# A helical minibinder against 2-aminomuconate deaminase

The binder covered a mostly helical surface of 2-aminomuconate deaminase from Burkholderiaceae, where a small hydrophobic patch lay among charged and polar side chains. The 94-residue minibinder met this surface with two helices. All structures and binding outcomes described here were computed, and none was measured.

Target sequence: MDTSDALPAGGHYNKWRVVGDLMFFAGQVPRDDDRKILGETLEEQTVATIRNVQKVLQSAGCDLKDLVQIRAYLADPSDFSRFNSVYAEVMGEIRPPRTMISCQLNGVLVEIDGVAAKPSV

Starting binder sequence: NSAGAADTPAERRRLRRLKRRMLRLTDQQFDVIDSMARAQHRLERKLRRIKKTGEGGAGEARAAFAVEQRRKRKKLRRVKRQMRETERQIQALQ

The predicted pose of the binder on its target:
């Protein structure tokens, strides 16, 4: 059974992979299935990106509460405070260890990858 | 056998309903937060226009925005409360 993803990846890679109880997912961006950018502002794109993280987690039987690590990539370091504000609103009590860096991204303001621990059945 | 959570057909059906409810609530949460972000963007554009043109109305725009966001914040709190309650019910069956 192919459980790597429900949608094709954008290149030569799996959207996620499981090793033991850990689920690793590829970077999620604020794009829809046609790769159109979702949202104009950092805040709008952050919401869309976390929504896409939830979708990839759910395709592997996980959810946001199962996250054990994430990395956030911002195109503009001046957006860190705005990102933190909207991220906290969406994530609420969910506080996985997080690394944030700034780096050049492909036409988007934010990208997120990470690891989840599969829930007990 | 110590019976596991959601052991009967009725309990299994209830667990599935609760998980579907959690999915709907999560979508509502995203929608409210996205709506708040879009309203913030509209205000920012309007304030830039006011500054550029020298027209009045910045105070009124900020006041209307504050009213809009208070209403949405109330809804967001209700959705988050419902999510916590639904999670507790799911935990009771697992």
């Amino acid at each position: 059974m192919d459980t790597s993803d429900a949608l094709p990846a954008g290149g030569h890679y799996n959207k996620w992979r499981v090793v033991g109880d850990l689920m690793f997912f590829a970077g999620q961006v604020p794009r829809d299935d046609d790769r159109k950018i979702l949202g104009e502002t950092l805040e709008e794109q952050t919401v869309a990106t976390i929504r896409n993280v939830q979708k990839v987690l759910q395709s592997a039987g996980c959810d946001l509460k199962d996250l054990v690590q994430i990395r956030a990539y911002l195109a503009d370091p001046s957006d860190f405070s705005r990102f933190n504000s909207v991220y906290a609103e969406v994530m609420g009590e969910i506080r996985p260890p997080r690394t944030m860096i700034s780096c050049q991204l492909n036409g988007v303001l934010v990208e997120i990858d990470g690891v989840a621990a599969k829930p007990s059945v | 056998n110590s019976a596991g959570a959601a052991d009967t057909p009725a309990e299994r059906r209830r667990l599935r309903r609760l998980k579907r409810r959690m999915l709907r609530l999560t979508d509502q949460q995203f929608d409210v937060i996205d709506s708040m972000a879009r309203a913030q963007h509209r205000l920012e554009r309007k304030l830039r226009r006011i500054k550029k043109t020298g027209e009045g109305g910045a105070g009124e725009a900020r006041a209307a925005f504050a009213v809009e966001q208070r209403r949405k914040r109330k809804k967001l709190r209700r959705v988050k409360r419902q999510m916590r309650e639904t999670e507790r019910q799911i935990q009771a069956l697992q």

The target's Val47, Ile50 and Val90 formed the hydrophobic patch. Around it lay the target's Glu40, Glu43, Glu44 and Glu89, along with Arg51 and Gln54. The binder's first helix ran across this surface, while its second lay beside the target's Glu89. Each mutant carried substitutions in the binder and was built from, and compared with, the best design so far, initially the starting sequence.

## Mutant 1

The predicted effect of aspartate 31 to serine on binding was a large reduction. Asp31 had formed a salt bridge with the target's Arg51, which the short, neutral serine hardly reached. The binder's Gln29 also lost its hydrogen bond to the backbone of the target's Val90. Removing a negative charge beside the arginine was the likely cause.

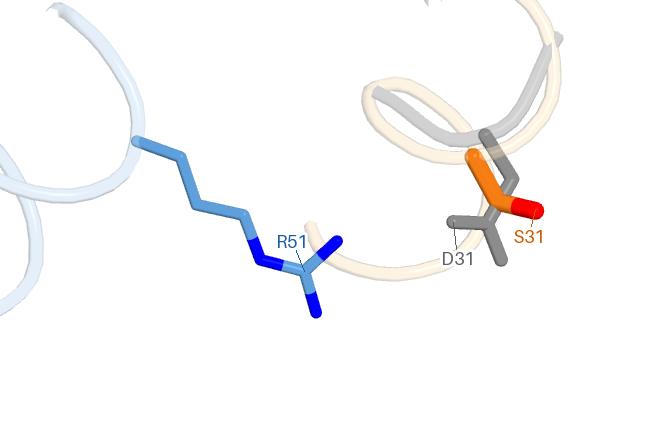
Aspartate 31 to serine near the target's Arg51, with the old side chain gray, the new one orange and target residues blue. Throughout, dashed lines are the polar contacts of just the one model drawn; the discussion ignores those that don't recur across predictions.

## Mutant 2

Once phenylalanine 30 to tyrosine and arginine 38 to isoleucine were made, the modelled interaction was severely undermined, and the binder could not be placed reliably. Phe30 had rested against the target's Ile50, Arg51 and Val90, while Arg38 had formed a salt bridge with the target's Glu44. A hydroxyl in a greasy site, the lost charge or both could have been responsible.

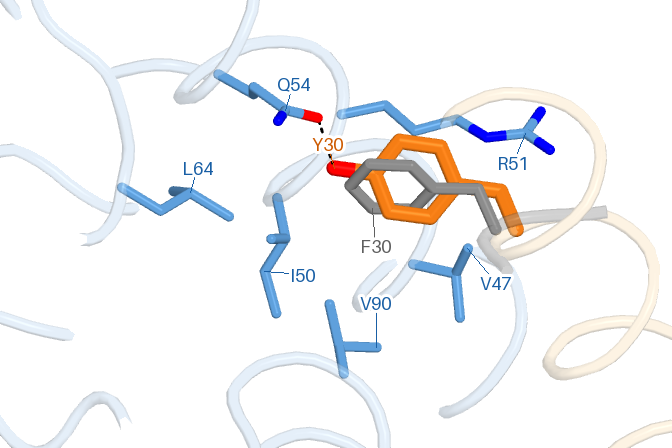
Phenylalanine 30 to tyrosine among the target's Ile50, Arg51 and Val90.

## Mutant 3

The mutant with aspartate 34 to tyrosine and leucine 76 to lysine was predicted to be about as able to bind as the starting design. Tyr34 lay against the target's Glu44 and Val47, which aspartate had only grazed, and hydrogen-bonded to its Gly39 backbone. Lys76 replaced leucine's packing against the target's Glu89 with a salt bridge and a backbone hydrogen bond. However, the binder's Lys80 lost those same bonds, and Gln29 lost its hydrogen bond. Gains and losses apparently cancelled, and neither substitution was kept.

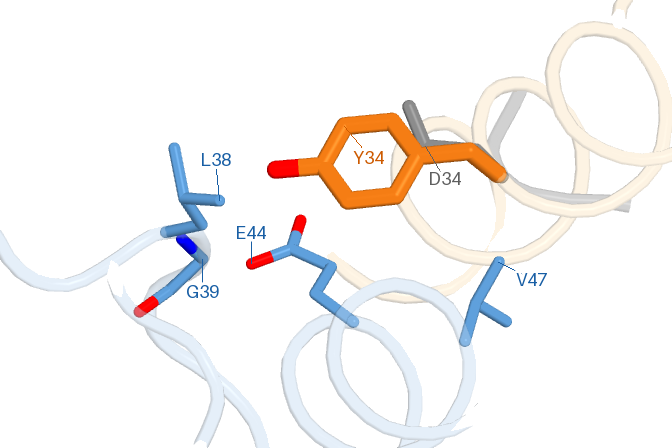
Aspartate 34 to tyrosine beside the target's Gly39, Glu44 and Val47.

## Mutant 4

On this prediction, glutamate 87 to alanine made binding weaker. Glu87, on the second helix, had only brushed the target's Lys65, and alanine made no consistent contact. A loose attraction between opposite charges may have been lost, but the contacts explained little.

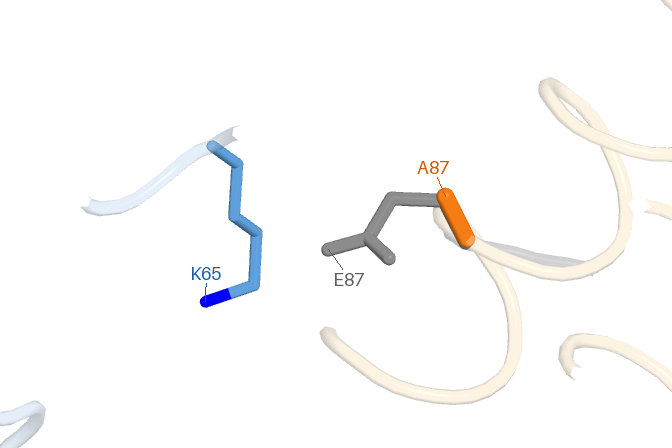
Glutamate 87 to alanine near the target's Lys65.

## Mutant 5

Predicted binding was greatly impaired by aspartate 27 to alanine, isoleucine 33 to valine, histidine 41 to glutamate and glutamate 87 to glycine together. No dependable complex emerged. Asp27 had paired with the target's Arg51, Ile33 had touched its Glu89 and Val90, and His41 had lain against its Glu40 and Thr41. The mutant removed a salt bridge, put an acid beside an acid and introduced a helix-weakening glycine, so no single cause could be assigned.

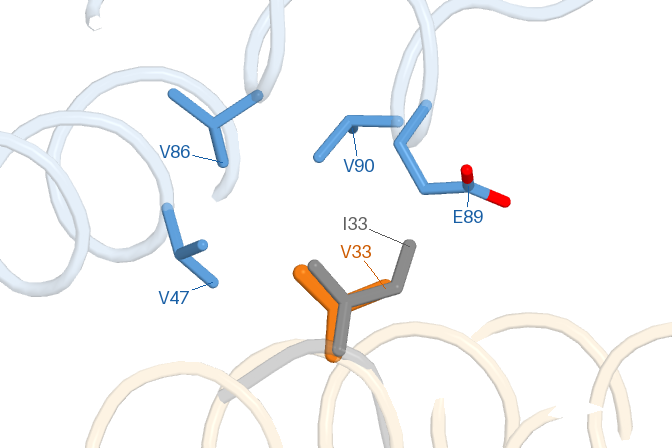
Isoleucine 33 to valine, laid onto the earlier design's pose, near the target's Val47, Glu89 and Val90.

## Mutant 6

When threonine 26 to asparagine was introduced, the modelled complex was weaker. Asparagine hydrogen-bonded to the target's Gln54, which threonine had scarcely touched. Elsewhere, the binder lost the Gln29 hydrogen bond to the target's Val90 and the Lys80 salt bridge to its Glu89. Accommodating asparagine may have shifted the binder at a cost exceeding the new bond's worth.

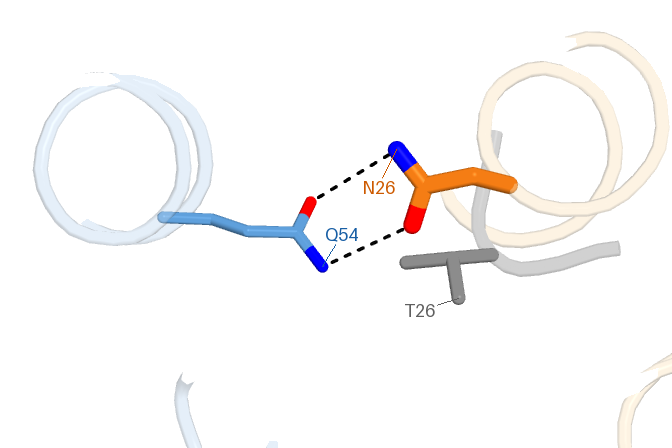
Threonine 26 to asparagine beside the target's Gln54.

## Mutant 7

The predicted effect of histidine 41 to asparagine was an improvement in binding. Histidine had simply rested against the target's Glu40 and Thr41. Asparagine kept the Thr41 contact and hydrogen-bonded to the target's Glu40 and Glu44, while the binder's Arg45 gained a salt bridge with Glu40. A compact amide that donates hydrogen bonds seemed well suited to this acidic edge. This mutant became the best design so far.

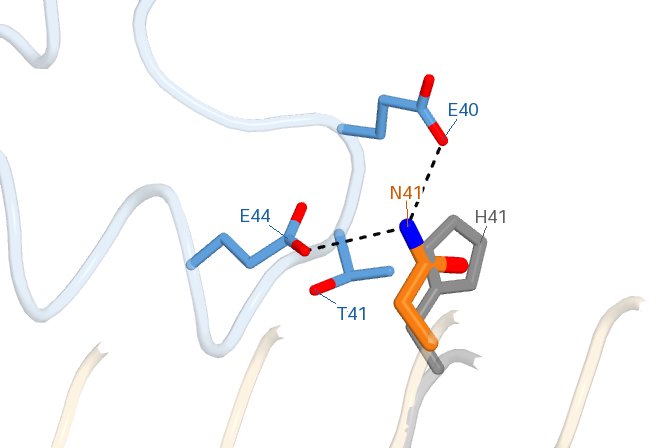
Histidine 41 to asparagine among the target's Glu40, Thr41 and Glu44.

## Mutant 8

With phenylalanine 30 to aspartate and isoleucine 33 to tryptophan, the predicted interaction was badly undermined, leaving the binder's position uncertain. Both original side chains had touched the target's Val90. Aspartate would bring a charge into the hydrophobic patch, and tryptophan might have crowded it, but their effects could not be separated.

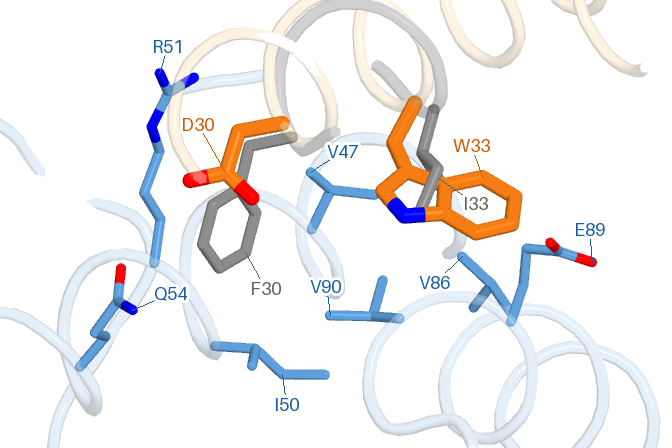
Phenylalanine 30 to aspartate and isoleucine 33 to tryptophan, laid onto the earlier design's pose, near the target's Val47, Ile50 and Val90.

## Mutant 9

Leucine 23 to tyrosine, phenylalanine 30 to tyrosine, alanine 37 to leucine and glutamine 40 to isoleucine were predicted to leave the binder far less able to bind. No trustworthy arrangement was found. Leu23 and Gln40 had only skimmed the target's Gln58 and Glu43, respectively, whereas Ala37 had sat against its Glu43 and Glu44, perhaps leaving little room for leucine. Tyr30, shared with mutant 2, was another suspect.

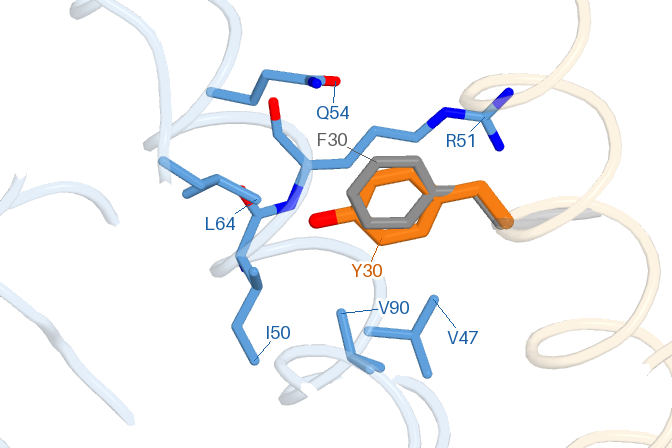
Phenylalanine 30 to tyrosine, laid onto the earlier design's pose, near the target's Ile50, Arg51 and Val90.

## Mutant 10

On this prediction, glutamine 29 to glutamate made binding much weaker, with no convincing placement of the binder. Gln29 had hydrogen-bonded to the backbone of the target's Val90. Glutamate has nearly the same shape but cannot donate a hydrogen to a backbone carbonyl. Since mutant 3 had lost this bond without a net penalty, the added negative charge, near the target's Glu89, probably mattered too.

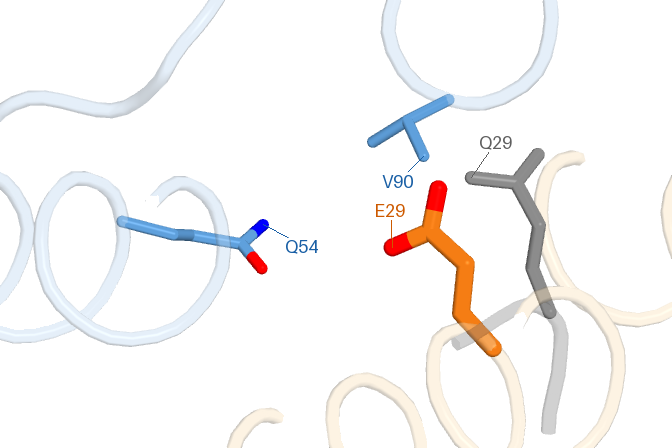
Glutamine 29 to glutamate near the target's Gln54 and Val90.

## Mutant 11

Modelled binding was heavily impaired by phenylalanine 30 to aspartate with alanine 37 to asparagine, and the complex was poorly defined. The ring that had covered the target's Ile50 and Val90 was gone, and a larger side chain faced its Glu43 and Glu44. The result echoed mutant 8, although Asp30 again had a companion substitution.

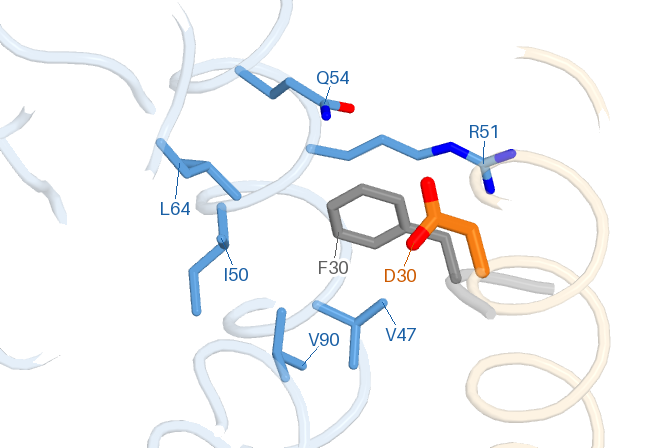
Phenylalanine 30 to aspartate, laid onto the earlier design's pose, near the target's Ile50, Arg51 and Val90.

## Mutant 12

When isoleucine 33 to arginine and lysine 80 to arginine were introduced, the predicted complex was far weaker and had no reliable geometry. Ile33 had nestled against the target's Glu89 and Val90, and Lys80 had made a salt bridge and a backbone hydrogen bond with Glu89. Position 80 kept its charge, so the long, charged side chain at the hydrophobic patch was the likelier problem.

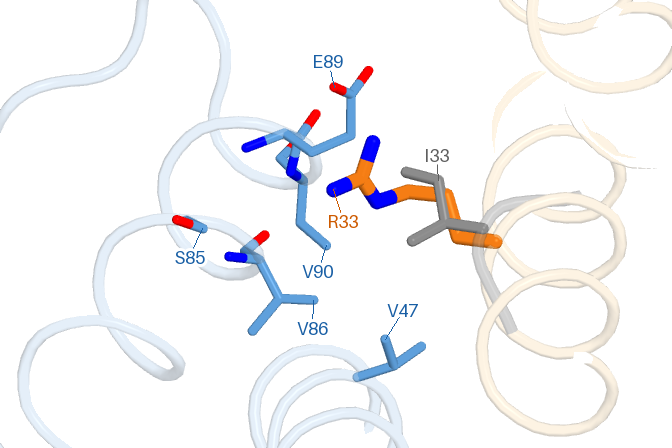
Isoleucine 33 to arginine, laid onto the earlier design's pose, near the target's Val47, Glu89 and Val90.

## Mutant 13

The combined effect of arginine 38 to lysine, glutamine 40 to lysine, leucine 76 to phenylalanine and lysine 80 to isoleucine was a large predicted reduction in binding. The binder found no clear seat. Arg38 had touched the target's Glu44, and Gln40 had just reached its Glu43. Leu76 and Lys80 had both met the target's Glu89, where a bulky ring and the loss of lysine's charge and hydrogen bond were plausible, unproven causes.

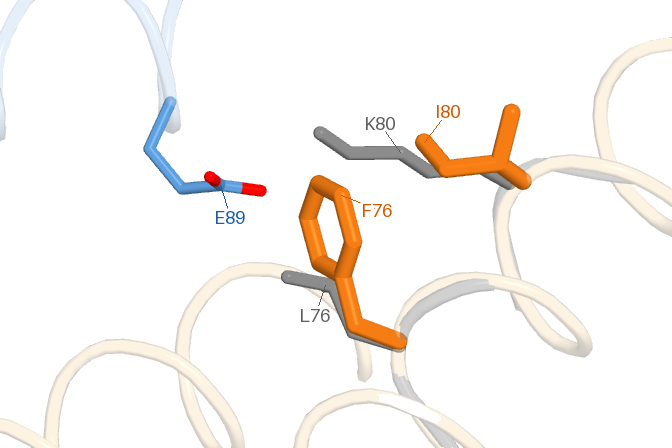
Leucine 76 to phenylalanine and lysine 80 to isoleucine, laid onto the earlier design's pose, beside the target's Glu89.

## Mutant 14

Once arginine 38 to lysine and arginine 45 to lysine were made, the predicted interaction was strengthened. In the best design so far, Arg38 had only leaned against the target's Glu44; Lys38 added a salt bridge. Lys45 kept the salt bridge with the target's Glu40, although the binder's Asn41 lost its hydrogen bond to Glu44. The slimmer lysines may have fitted these acids better, but neither could be credited alone. Both were carried forward alongside Asn41.

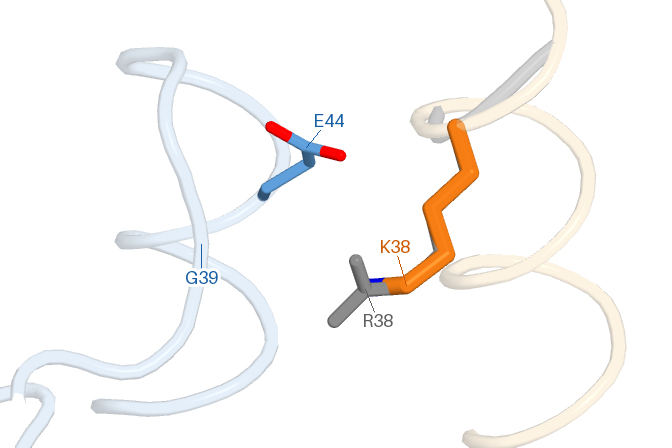
Arginine 38 to lysine near the target's Gly39 and Glu44.

## Mutant 15

Isoleucine 33 to valine was predicted to leave the binder less able to bind. Valine kept the contacts with the target's Glu89 and Val90 and added one with its Val47. However, the binder's Leu76 no longer touched Glu89, and Lys80 lost its salt bridge there. In this sequence, the smaller side chain may have altered how the second helix sat.

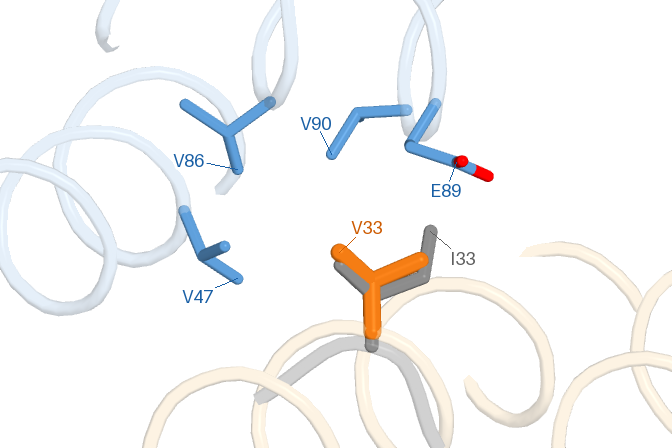
Isoleucine 33 to valine among the target's Val47, Val86, Glu89 and Val90.

## Mutant 16

On this prediction, lysine 80 to arginine made binding weaker. Arginine kept the hydrogen bond to the backbone of the target's Glu89 but lost the salt bridge, and the binder's Gln29 lost its bond to the target's Val90. The binder's Thr26, Asn41 and Glu87 gained packing against the target's Gln54, Glu44 and Lys65, respectively, without making up the difference. The broader tip of arginine perhaps fitted less well despite its matching charge.

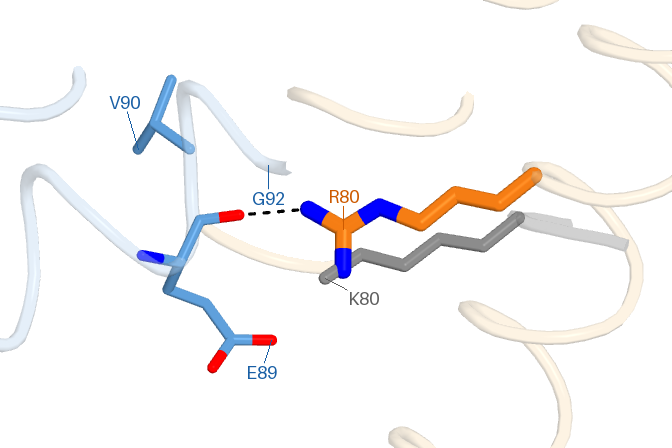
Lysine 80 to arginine beside the target's Glu89, Val90 and Gly92.

## Mutant 17

Predicted binding was impaired by arginine 73 to histidine. Arg73 had formed a salt bridge with the target's Glu89, whereas histidine made only glancing contact. Shorter and mostly uncharged at neutral pH, it probably lacked both the reach and the charge.

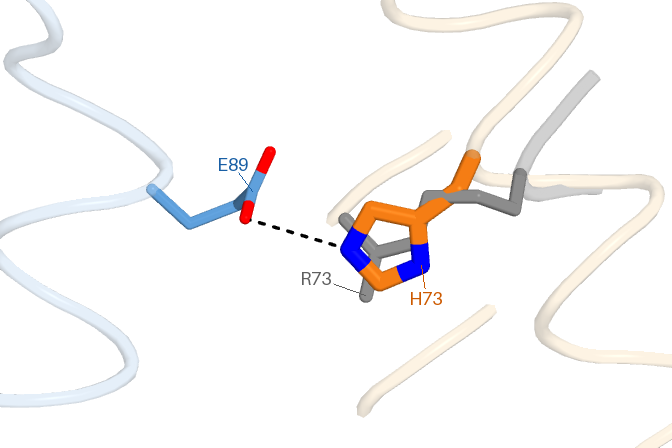
Arginine 73 to histidine near the target's Glu89.

## Mutant 18

When threonine 26 to serine, glutamine 29 to asparagine, isoleucine 33 to valine and glutamine 69 to methionine were introduced, the modelled complex was tighter. Ser26 gained a hydrogen bond to the target's Gln54, Asn29 preserved the bond to its Val90 backbone, and Val33 again reached its Val47. Position 69 made no lasting contact before or after. The binder's Lys80 traded its salt bridge with the target's Glu89 for a hydrogen bond to the Val90 backbone.

Valine alone had lowered predicted binding, so its effect probably depended on the other substitutions, or was outweighed by them. Three shorter side chains may have let the first helix settle closer. All four substitutions were carried forward.

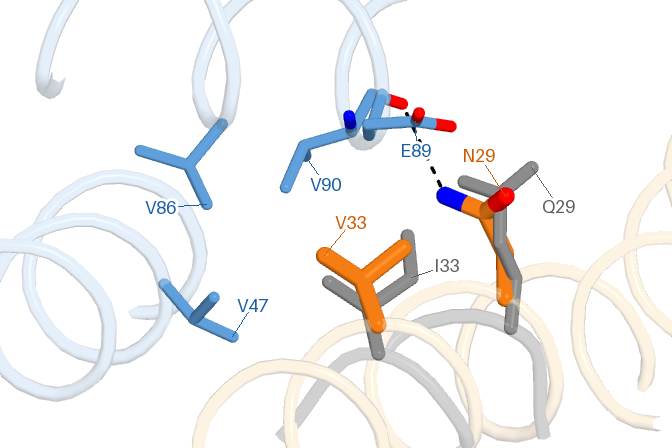
Isoleucine 33 to valine and glutamine 29 to asparagine near the target's Val47, Glu89 and Val90.

## Mutant 19

The predicted effect of aspartate 27 to lysine with arginine 73 to tyrosine was a large reduction in binding, and no credible complex formed. Asp27 had paired with the target's Arg51, and Arg73 with its Glu89. Lysine set like charges together and tyrosine removed a charge, so either or both could have contributed.

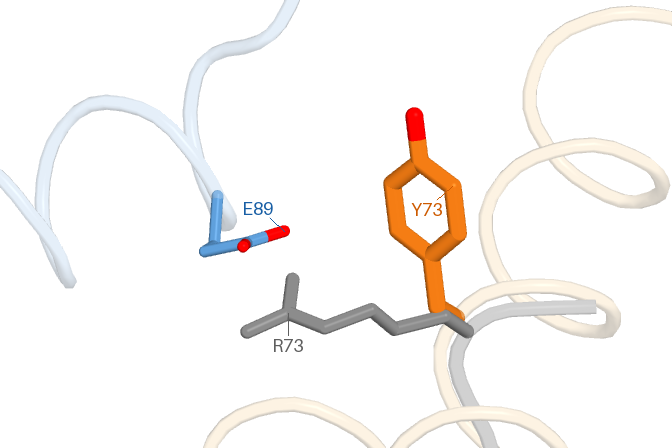
Arginine 73 to tyrosine, laid onto the earlier design's pose, near the target's Glu89.

## The final design

Mutant 18 was the best design overall, with a confidently modelled interface and predicted binding far better than the start. It carried Ser26, Asn29, Val33, Lys38, Asn41, Lys45 and Met69.

Final binder sequence: NSAGAADTPAERRRLRRLKRRMLRLSDQNFDVVDSMAKAQNRLEKKLRRIKKTGEGGAGEARAAFAVEMRRKRKKLRRVKRQMRETERQIQALQ

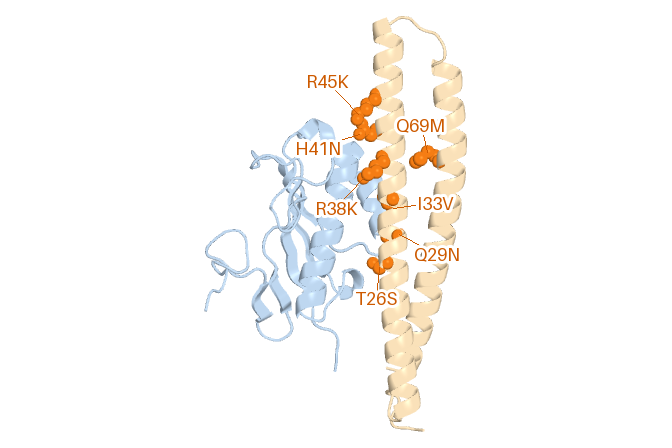
The final complex, with the target pale blue, the binder pale orange and side chains that differ from the start shown as orange spheres.

## What this target wants from a binder

At the hydrophobic patch, the predictions favored phenylalanine at binder position 30 and a modest aliphatic side chain at 33, with valine succeeding only alongside other substitutions. A small alanine at 37 lay against the target's Glu43 and Glu44. Every mutant altering Phe30 or Ala37, or putting tryptophan or arginine at 33, fared far worse, though always in combination.

Around the patch, the predictions favored complementary charges: binder aspartates at 27 and 31 for the target's Arg51, lysines at 38 and 45 for its Glu44 and Glu40, arginine at 73 for its Glu89, and glutamate at 87 near its Lys65. They also favored well-placed hydrogen-bond donors: serine at 26, a neutral amide at 29, asparagine at 41, and lysine at 80 facing the backbone of the target's Glu89 and Val90.

The predictions argued against an acid at binder position 29, asparagine at 26, arginine at 80, removing the charges at 31, 73 or 87, and probably any added bulk or charge at the hydrophobic patch.